A nanobody against a Streptomyces transcriptional regulator

A histidine on one of the target's helices sits at the centre of this site, with side chains from the nanobody's CDR2 and CDR3 loops gathered around it. The target is a transcriptional regulator, or possibly one domain of it, from an unclassified Streptomyces. Every structure here, and every gain, loss or tie, is computed rather than measured.

Target sequence: MVGDGHQGALGKDGRLGQHSVERATQLRQALLAAGFAPAYPQTRLDDPRLEPIRSALERILHGHLPYPAVVVDRLGDLVSANAAFHRLIAGADPSLLLAPMSVPRVLLHPQGLAPRIVNLDEWAWHIIERLRAESARNPDARLQSLVCELLDLAPPRPRESPDHLGLAVPLRLRAHDPADTRELTLVTTLAHFGTAVDVTIAELRLEAFLPADEGTGAMLAELVES

Starting nanobody: QVQLVESGGGLVQAGGSLRLSCAASGRSVSSLTMGWFRQAPGKEREFVAAIIRDVDVTYYADSVKGRFTISRDNAKNTVYLQMNSLKPEDTAVYYCAAGTNLSGIVSESYYQYWGQGTQVTVSS

In silico complex, binder last:
Amino acid sequence: MVGDGHQGALGKDGRLGQHSVERATQLRQALLAAGFAPAYPQTRLDDPRLEPIRSALERILHGHLPYPAVVVDRLGDLVSANAAFHRLIAGADPSLLLAPMSVPRVLLHPQGLAPRIVNLDEWAWHIIERLRAESARNPDARLQSLVCELLDLAPPRPRESPDHLGLAVPLRLRAHDPADTRELTLVTTLAHFGTAVDVTIAELRLEAFLPADEGTGAMLAELVES
Amino acid sequence: QVQLVESGGGLVQAGGSLRLSCAASGRSVSSLTMGWFRQAPGKEREFVAAIIRDVDVTYYADSVKGRFTISRDNAKNTVYLQMNSLKPEDTAVYYCAAGTNLSGIVSESYYQYWGQGTQVTVSS
């Protein structure tokens, strides 16, 4: 059962902000082209009838290469990723990769990405506050449990954070290989699929990890190509 | 449409080595996430190792880290599992699996294609 998701080999970068909106529009157009009428409100994403949607998501994620990108559900559980995301989390313990894989957990866990995060205190609290806001909007015991888990893992909240000029908190990351002294600086974006009529699809989030500088962009391109 | 054929299993003494091969046909192994799973008698099939499609990122179960190495040879369209320092608890049927998955890497249900398995027996 080979889908079109295998096409779109390593390739083209995704783009910040406006391109996430353009990606959501492209998803809507792909759904209409695949013949999806008004979808049932709570169709499960693993439903075989949603294969065209899963294929479209994979093409959008591939289009973000060489930058890491994922689609997650409301809880932050991984629905789909591009290959560059695996470069980002290389070295993560496989116990963290069990389906459903929690992306926030992989990023913040000591056996995941956390030891490589230079600004972990700042980054962890950025993630935790985002999840708290989602829990406040739509209370869910599973989301509250995840927040509690991440609070136990996080360093103390920093007393003051550097001014990021109103931009997202950067993710400052050491290379996976300890012999590599280079540092990646990433800006994360989160986009909704605002034109979806199905509740399951509308709850999906595209998260992209975009380079904050040219050096990071070049390093990401090297990693995917190797 | 993808076919996977494992080979290289057998009987080996503890501390020894084996190399398992998984020859693929129908698609390039570079465009597939390739995994090795194993099943001991009376146990559920468990994840051993994976190599991610399109990149050479690998993952290993804790029980095999440092002893096993997964690799692929694109020219031969084959994936290998080099197993060193074998222990009796490594005794199992080893299965090669393949899919297009970039999520669920350690979960067997995410792999679409499976070989028939090859027996590895490690004696004391």

Numbering is sequential along each chain and follows no antibody scheme. The histidine is target H86, and binder I52, V57, Y59, L102 and I105 all touch it. Binder V106 and Y110 lie against a neighbouring target loop, where binder K65 also forms a salt bridge with target D93. Each variant is built on the running best, initially this design, and every swap is in the binder.

Our model estimates that D56S+Y113S leaves binding about the same. Position 56 only grazes target R87 and S226 as either aspartate or serine, and 113 has no lasting contact in either form, so there seems little to gain or lose. The starting design stays.

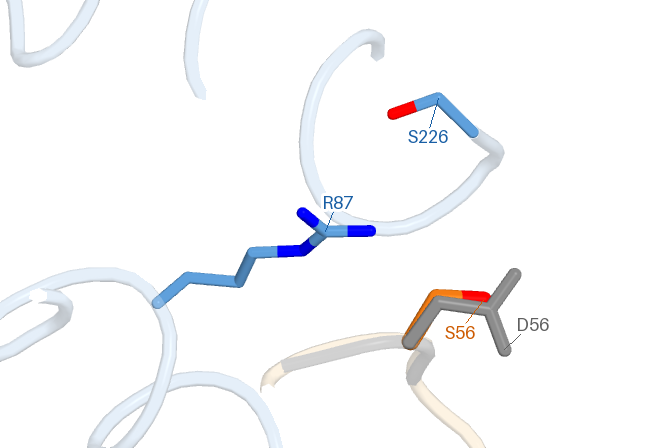
D56S beside target R87 and S226, with the old side chain gray, the new one orange and target residues blue. Here and below, any dashes link polar atoms that lie close in one sampled model; the text follows the consensus of the predictions, so the two can differ.

Following R27L+L102F, the binder is predicted to bind far more weakly, and it can no longer be placed with confidence. Binder L102 lay against target A81, N82, A83 and H86, while R27 in CDR1 had no stable contact. Without a reliable structure, neither swap can be singled out.

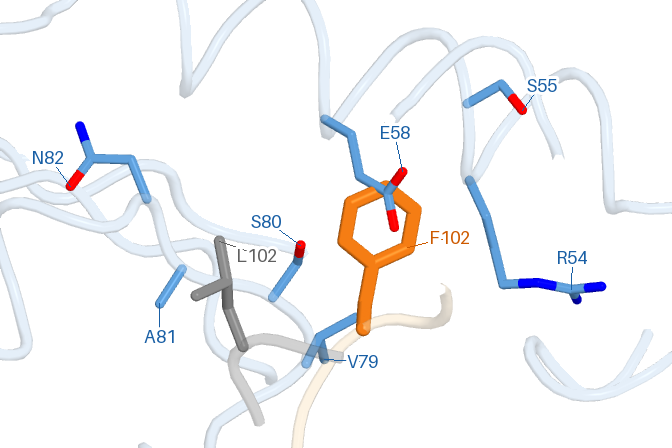
L102F superimposed on the earlier pose, near target V79, S80, A81 and N82.

What L102M+V106M does to predicted binding is reduce it sharply, leaving no dependable pose. Binder V106 rested on target P94, L97 and L98. Two long, flexible methionines may fit less neatly than the branched side chains they replace, though either could be responsible.

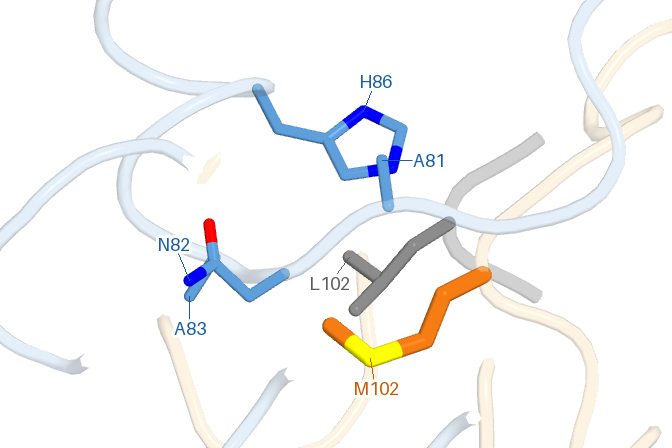
L102M with target A81, N82, A83 and H86.

Our model estimates that L102Y+S103A boosts binding, and this becomes the running best. The tyrosine keeps leucine's contacts, including a backbone hydrogen bond with target H86. The alanine still touches target L78 but gives up serine's hydrogen bond to the backbone of target V79. That bond appears dispensable, but the contacts do not explain the gain.

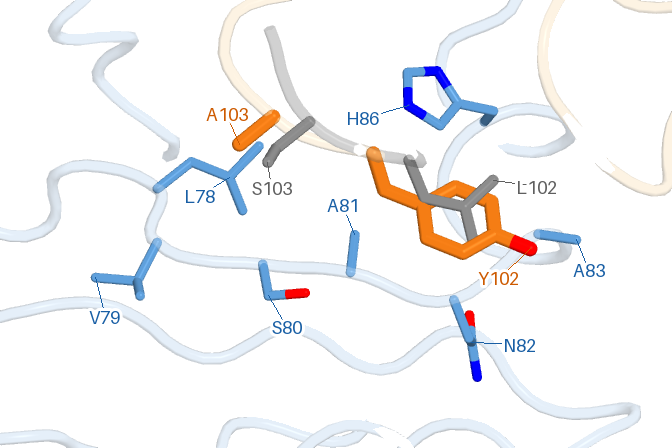
L102Y+S103A along target L78 through A83, with H86.

Following V57Q+Y110H, binding is expected to be far weaker. Binder V57 sat against target H86 and R87, and Y110 against target A99, whereas the variant finds no convincing placement. Both swaps add polarity at packing contacts, which may be the cost.

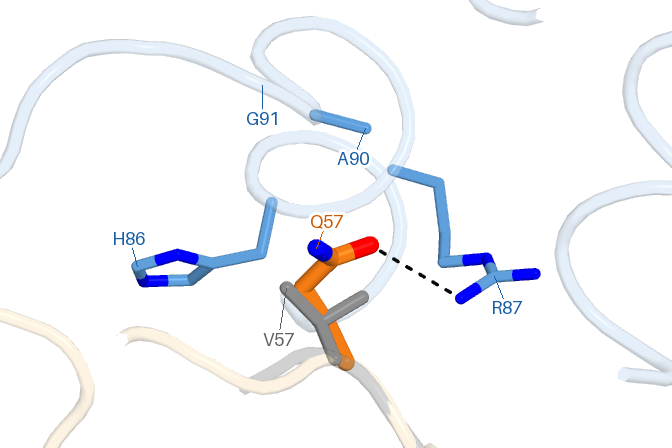
V57Q with target H86, R87, A90 and G91.

The computed effect of V55T+S109E is to improve binding, and both swaps carry forward. Threonine, similar in shape to valine, keeps the contacts with target A83 and R87, while glutamate reaches target Q42 where serine had no steady partner. Binder D54 also gains a backbone hydrogen bond with target R87, and binder V57 picks up target A90. The benefit may be spread across these additions.

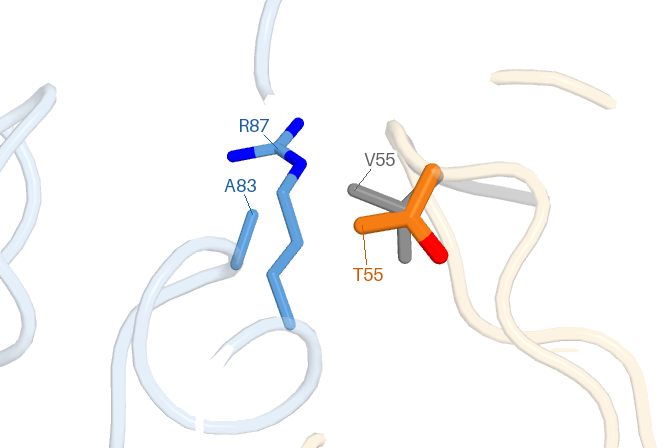
V55T beside target A83 and R87.

Our model estimates that D54E+S107D strengthens binding, making it the running best. Position 54 keeps its backbone hydrogen bond with target R87. The new aspartate at 107 retains serine's hydrogen bond to the backbone of target A99 and also settles against L98 and A99. A closer fit to that loop could help, although the pose shifts and the swaps arrive together.

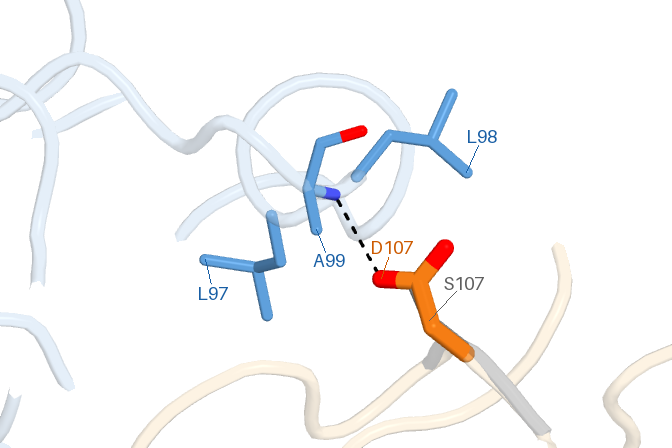
S107D with target L97, L98 and A99.

Following Y59L+Y102F, predicted binding is far weaker and the pose becomes uncertain. Binder Y59 hydrogen-bonded to target H86 and lay against both H86 and L97. Leucine has neither its hydroxyl nor its ring, a bigger chemical change than losing the hydroxyl at 102, but this pair alone cannot separate the two.

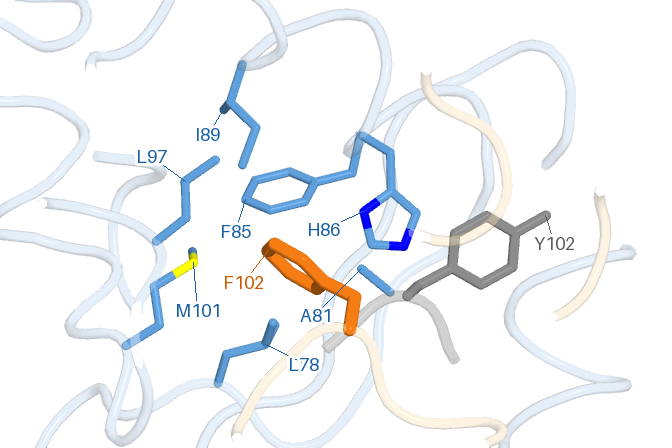
Y102F among target L78, A81, F85, H86, I89 and L97.

What E54D+Y102L does to modelled binding is essentially nothing, so the running best stands. Both positions return to their starting residues and keep their contacts, while a shift in pose brings binder V106 onto target P94. This hints that S103A and S107D mattered more in their respective pairs, though neither is tested alone.

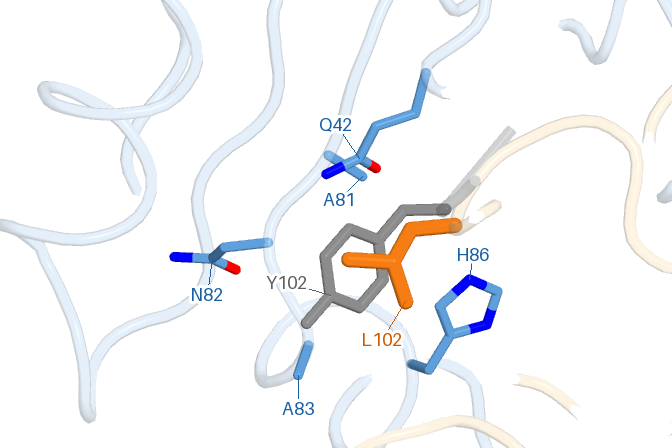
Y102L with target Q42, A81, N82, A83 and H86.

Our model estimates that V57G+D107Q greatly diminishes binding, and it offers no trustworthy pose. Glycine removes the side chain that touched target H86, R87 and A90, and it may loosen CDR2. Glutamine changes both length and charge beside target L98 and A99, so either side of the interface could be suffering.

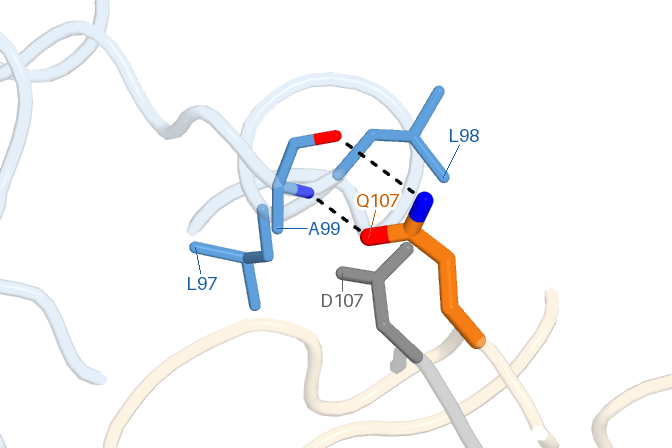
D107Q with target L97, L98 and A99.

Following T55V+Y102F, the binder is predicted to bind about as strongly as before, and the running best is unchanged. Both positions keep their contacts, although the pose shifts and loses the bond from binder E54 to target R87 and the salt bridge from binder K65 to target D93. Phenylalanine can evidently be accommodated at 102. That points to Y59L as the likelier problem in Y59L+Y102F and leaves the R27L+L102F result unexplained.

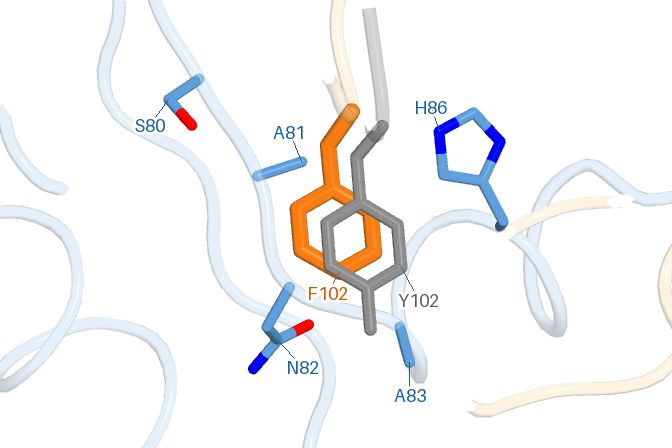
Y102F with target S80, A81, N82, A83 and H86.

The expected effect of E54D+A103V on binding is negligible, and neither swap is kept. Position 54 holds its backbone bond with target R87, and valine at 103 touches target S80 as well as L78. The pose shifts, and binder V106 meets target P94 again. Extra contacts do not necessarily make a better design.

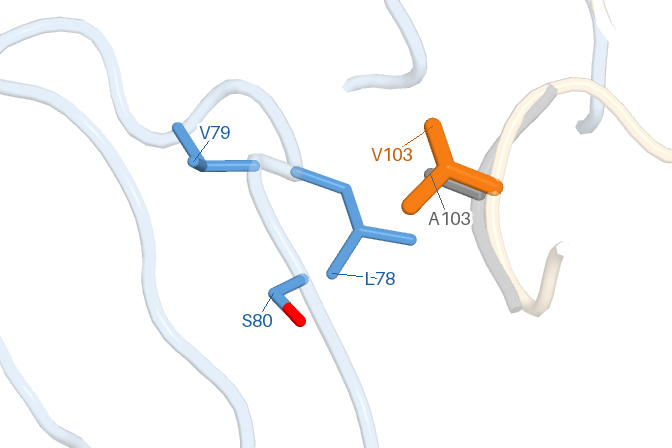
A103V beside target L78, V79 and S80.

Our model estimates that Y59K+V106L weakens binding severely, with no reliable placement. Lysine puts a flexible, charged chain where a ring met target H86 and L97, and leucine adds bulk where valine met target L97 and L98. Both positions have figured in earlier large losses, so either may be sensitive.

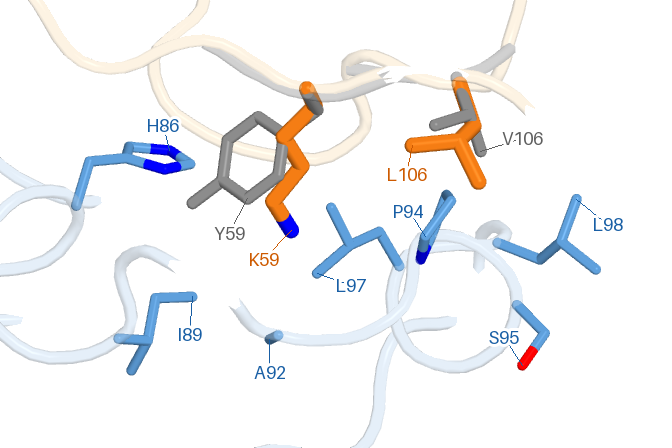
Y59K+V106L superimposed on the earlier pose, near target H86, P94, L97 and L98.

Following V106T+Y110F, the binder is predicted to bind more weakly. Phenylalanine keeps the contact with target A99, but threonine only brushes target P94, L97 and L98, and in the shifted pose binder D107 no longer rests on A99. A hydroxyl plausibly suits the two leucines less well than valine's methyl does, though Y110F may contribute.

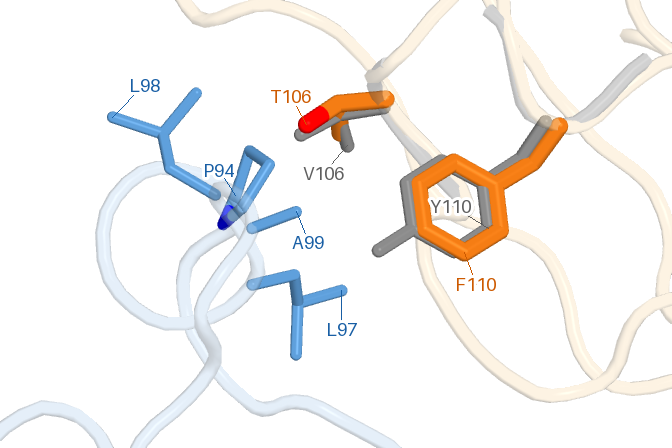
V106T+Y110F with target P94, L97, L98 and A99.

What E54F+I105N does to computed binding is reduce it greatly, and the binder adopts a different pose. Binder I105 touched target H86, whereas the asparagine lies against target A99. The phenylalanine keeps the backbone bond with target R87 and now covers N82, A83 and H86. Losing a hydrophobic neighbour of the histidine while adding a competing one may drive the rearrangement.

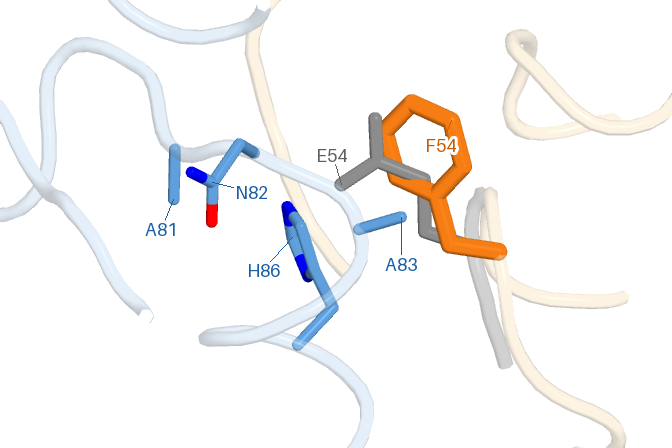
E54F with the two binders superimposed, near target A81, N82, A83 and H86.

Our model estimates that V57F+Y102R diminishes binding sharply, leaving the pose unresolved. Phenylalanine may be too large for valine's place against target H86, R87 and A90. Arginine brings a charge to the patch from target A81 to H86, where only uncharged residues at 102 have been tolerated.

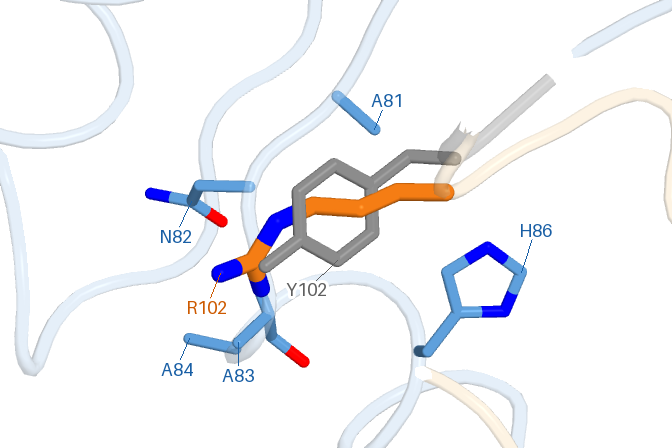
Y102R superimposed on the earlier pose, near target A81, N82, A83 and H86.

Following Y59F+A103G, binding is expected to be far weaker, again without a credible pose. Phenylalanine keeps the ring at 59 but lacks the hydroxyl to hydrogen-bond with target H86. Glycine removes the methyl that touched target L78 and may make CDR3 more flexible. The result fits an important role for that hydroxyl without isolating it.

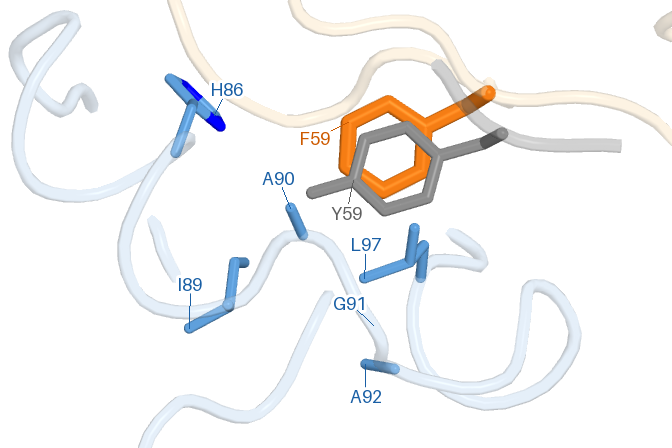
Y59F among target H86, I89, A90 and L97.

The best design overall is the one reached with D54E+S107D. It carries D54E+V55T+L102Y+S103A+S107D+S109E, has a confidently modelled interface, and is predicted to bind far better than the start.

Final nanobody: QVQLVESGGGLVQAGGSLRLSCAASGRSVSSLTMGWFRQAPGKEREFVAAIIRETDVTYYADSVKGRFTISRDNAKNTVYLQMNSLKPEDTAVYYCAAGTNYAGIVDEEYYQYWGQGTQVTVSS

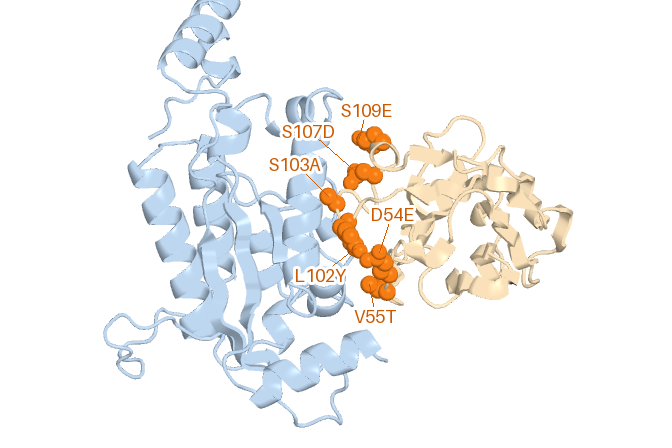
The whole final complex, with the target pale blue, the binder pale orange and side chains that differ from the start as orange spheres.

The predictions favor a binder that surrounds target H86 with uncharged, largely hydrophobic side chains: isoleucines at 52 and 105, valine at 57, a hydrogen-bonding tyrosine at 59, and tyrosine at 102, where leucine or phenylalanine can also serve. Along target L97 to A99, they favor valine at binder 106, aspartate at 107 and tyrosine at 110. There is more latitude at the edges, with alanine or valine at 103 against target L78, and either acidic residue at 54 and threonine or valine at 55 beside target R87.

Because the swaps come in pairs, the cautions are inferences. The predictions argue against replacing binder Y59, changing the size or polarity of V57 or V106, placing a charge at 102 or a polar residue at 105, and cutting contact residues back to glycine.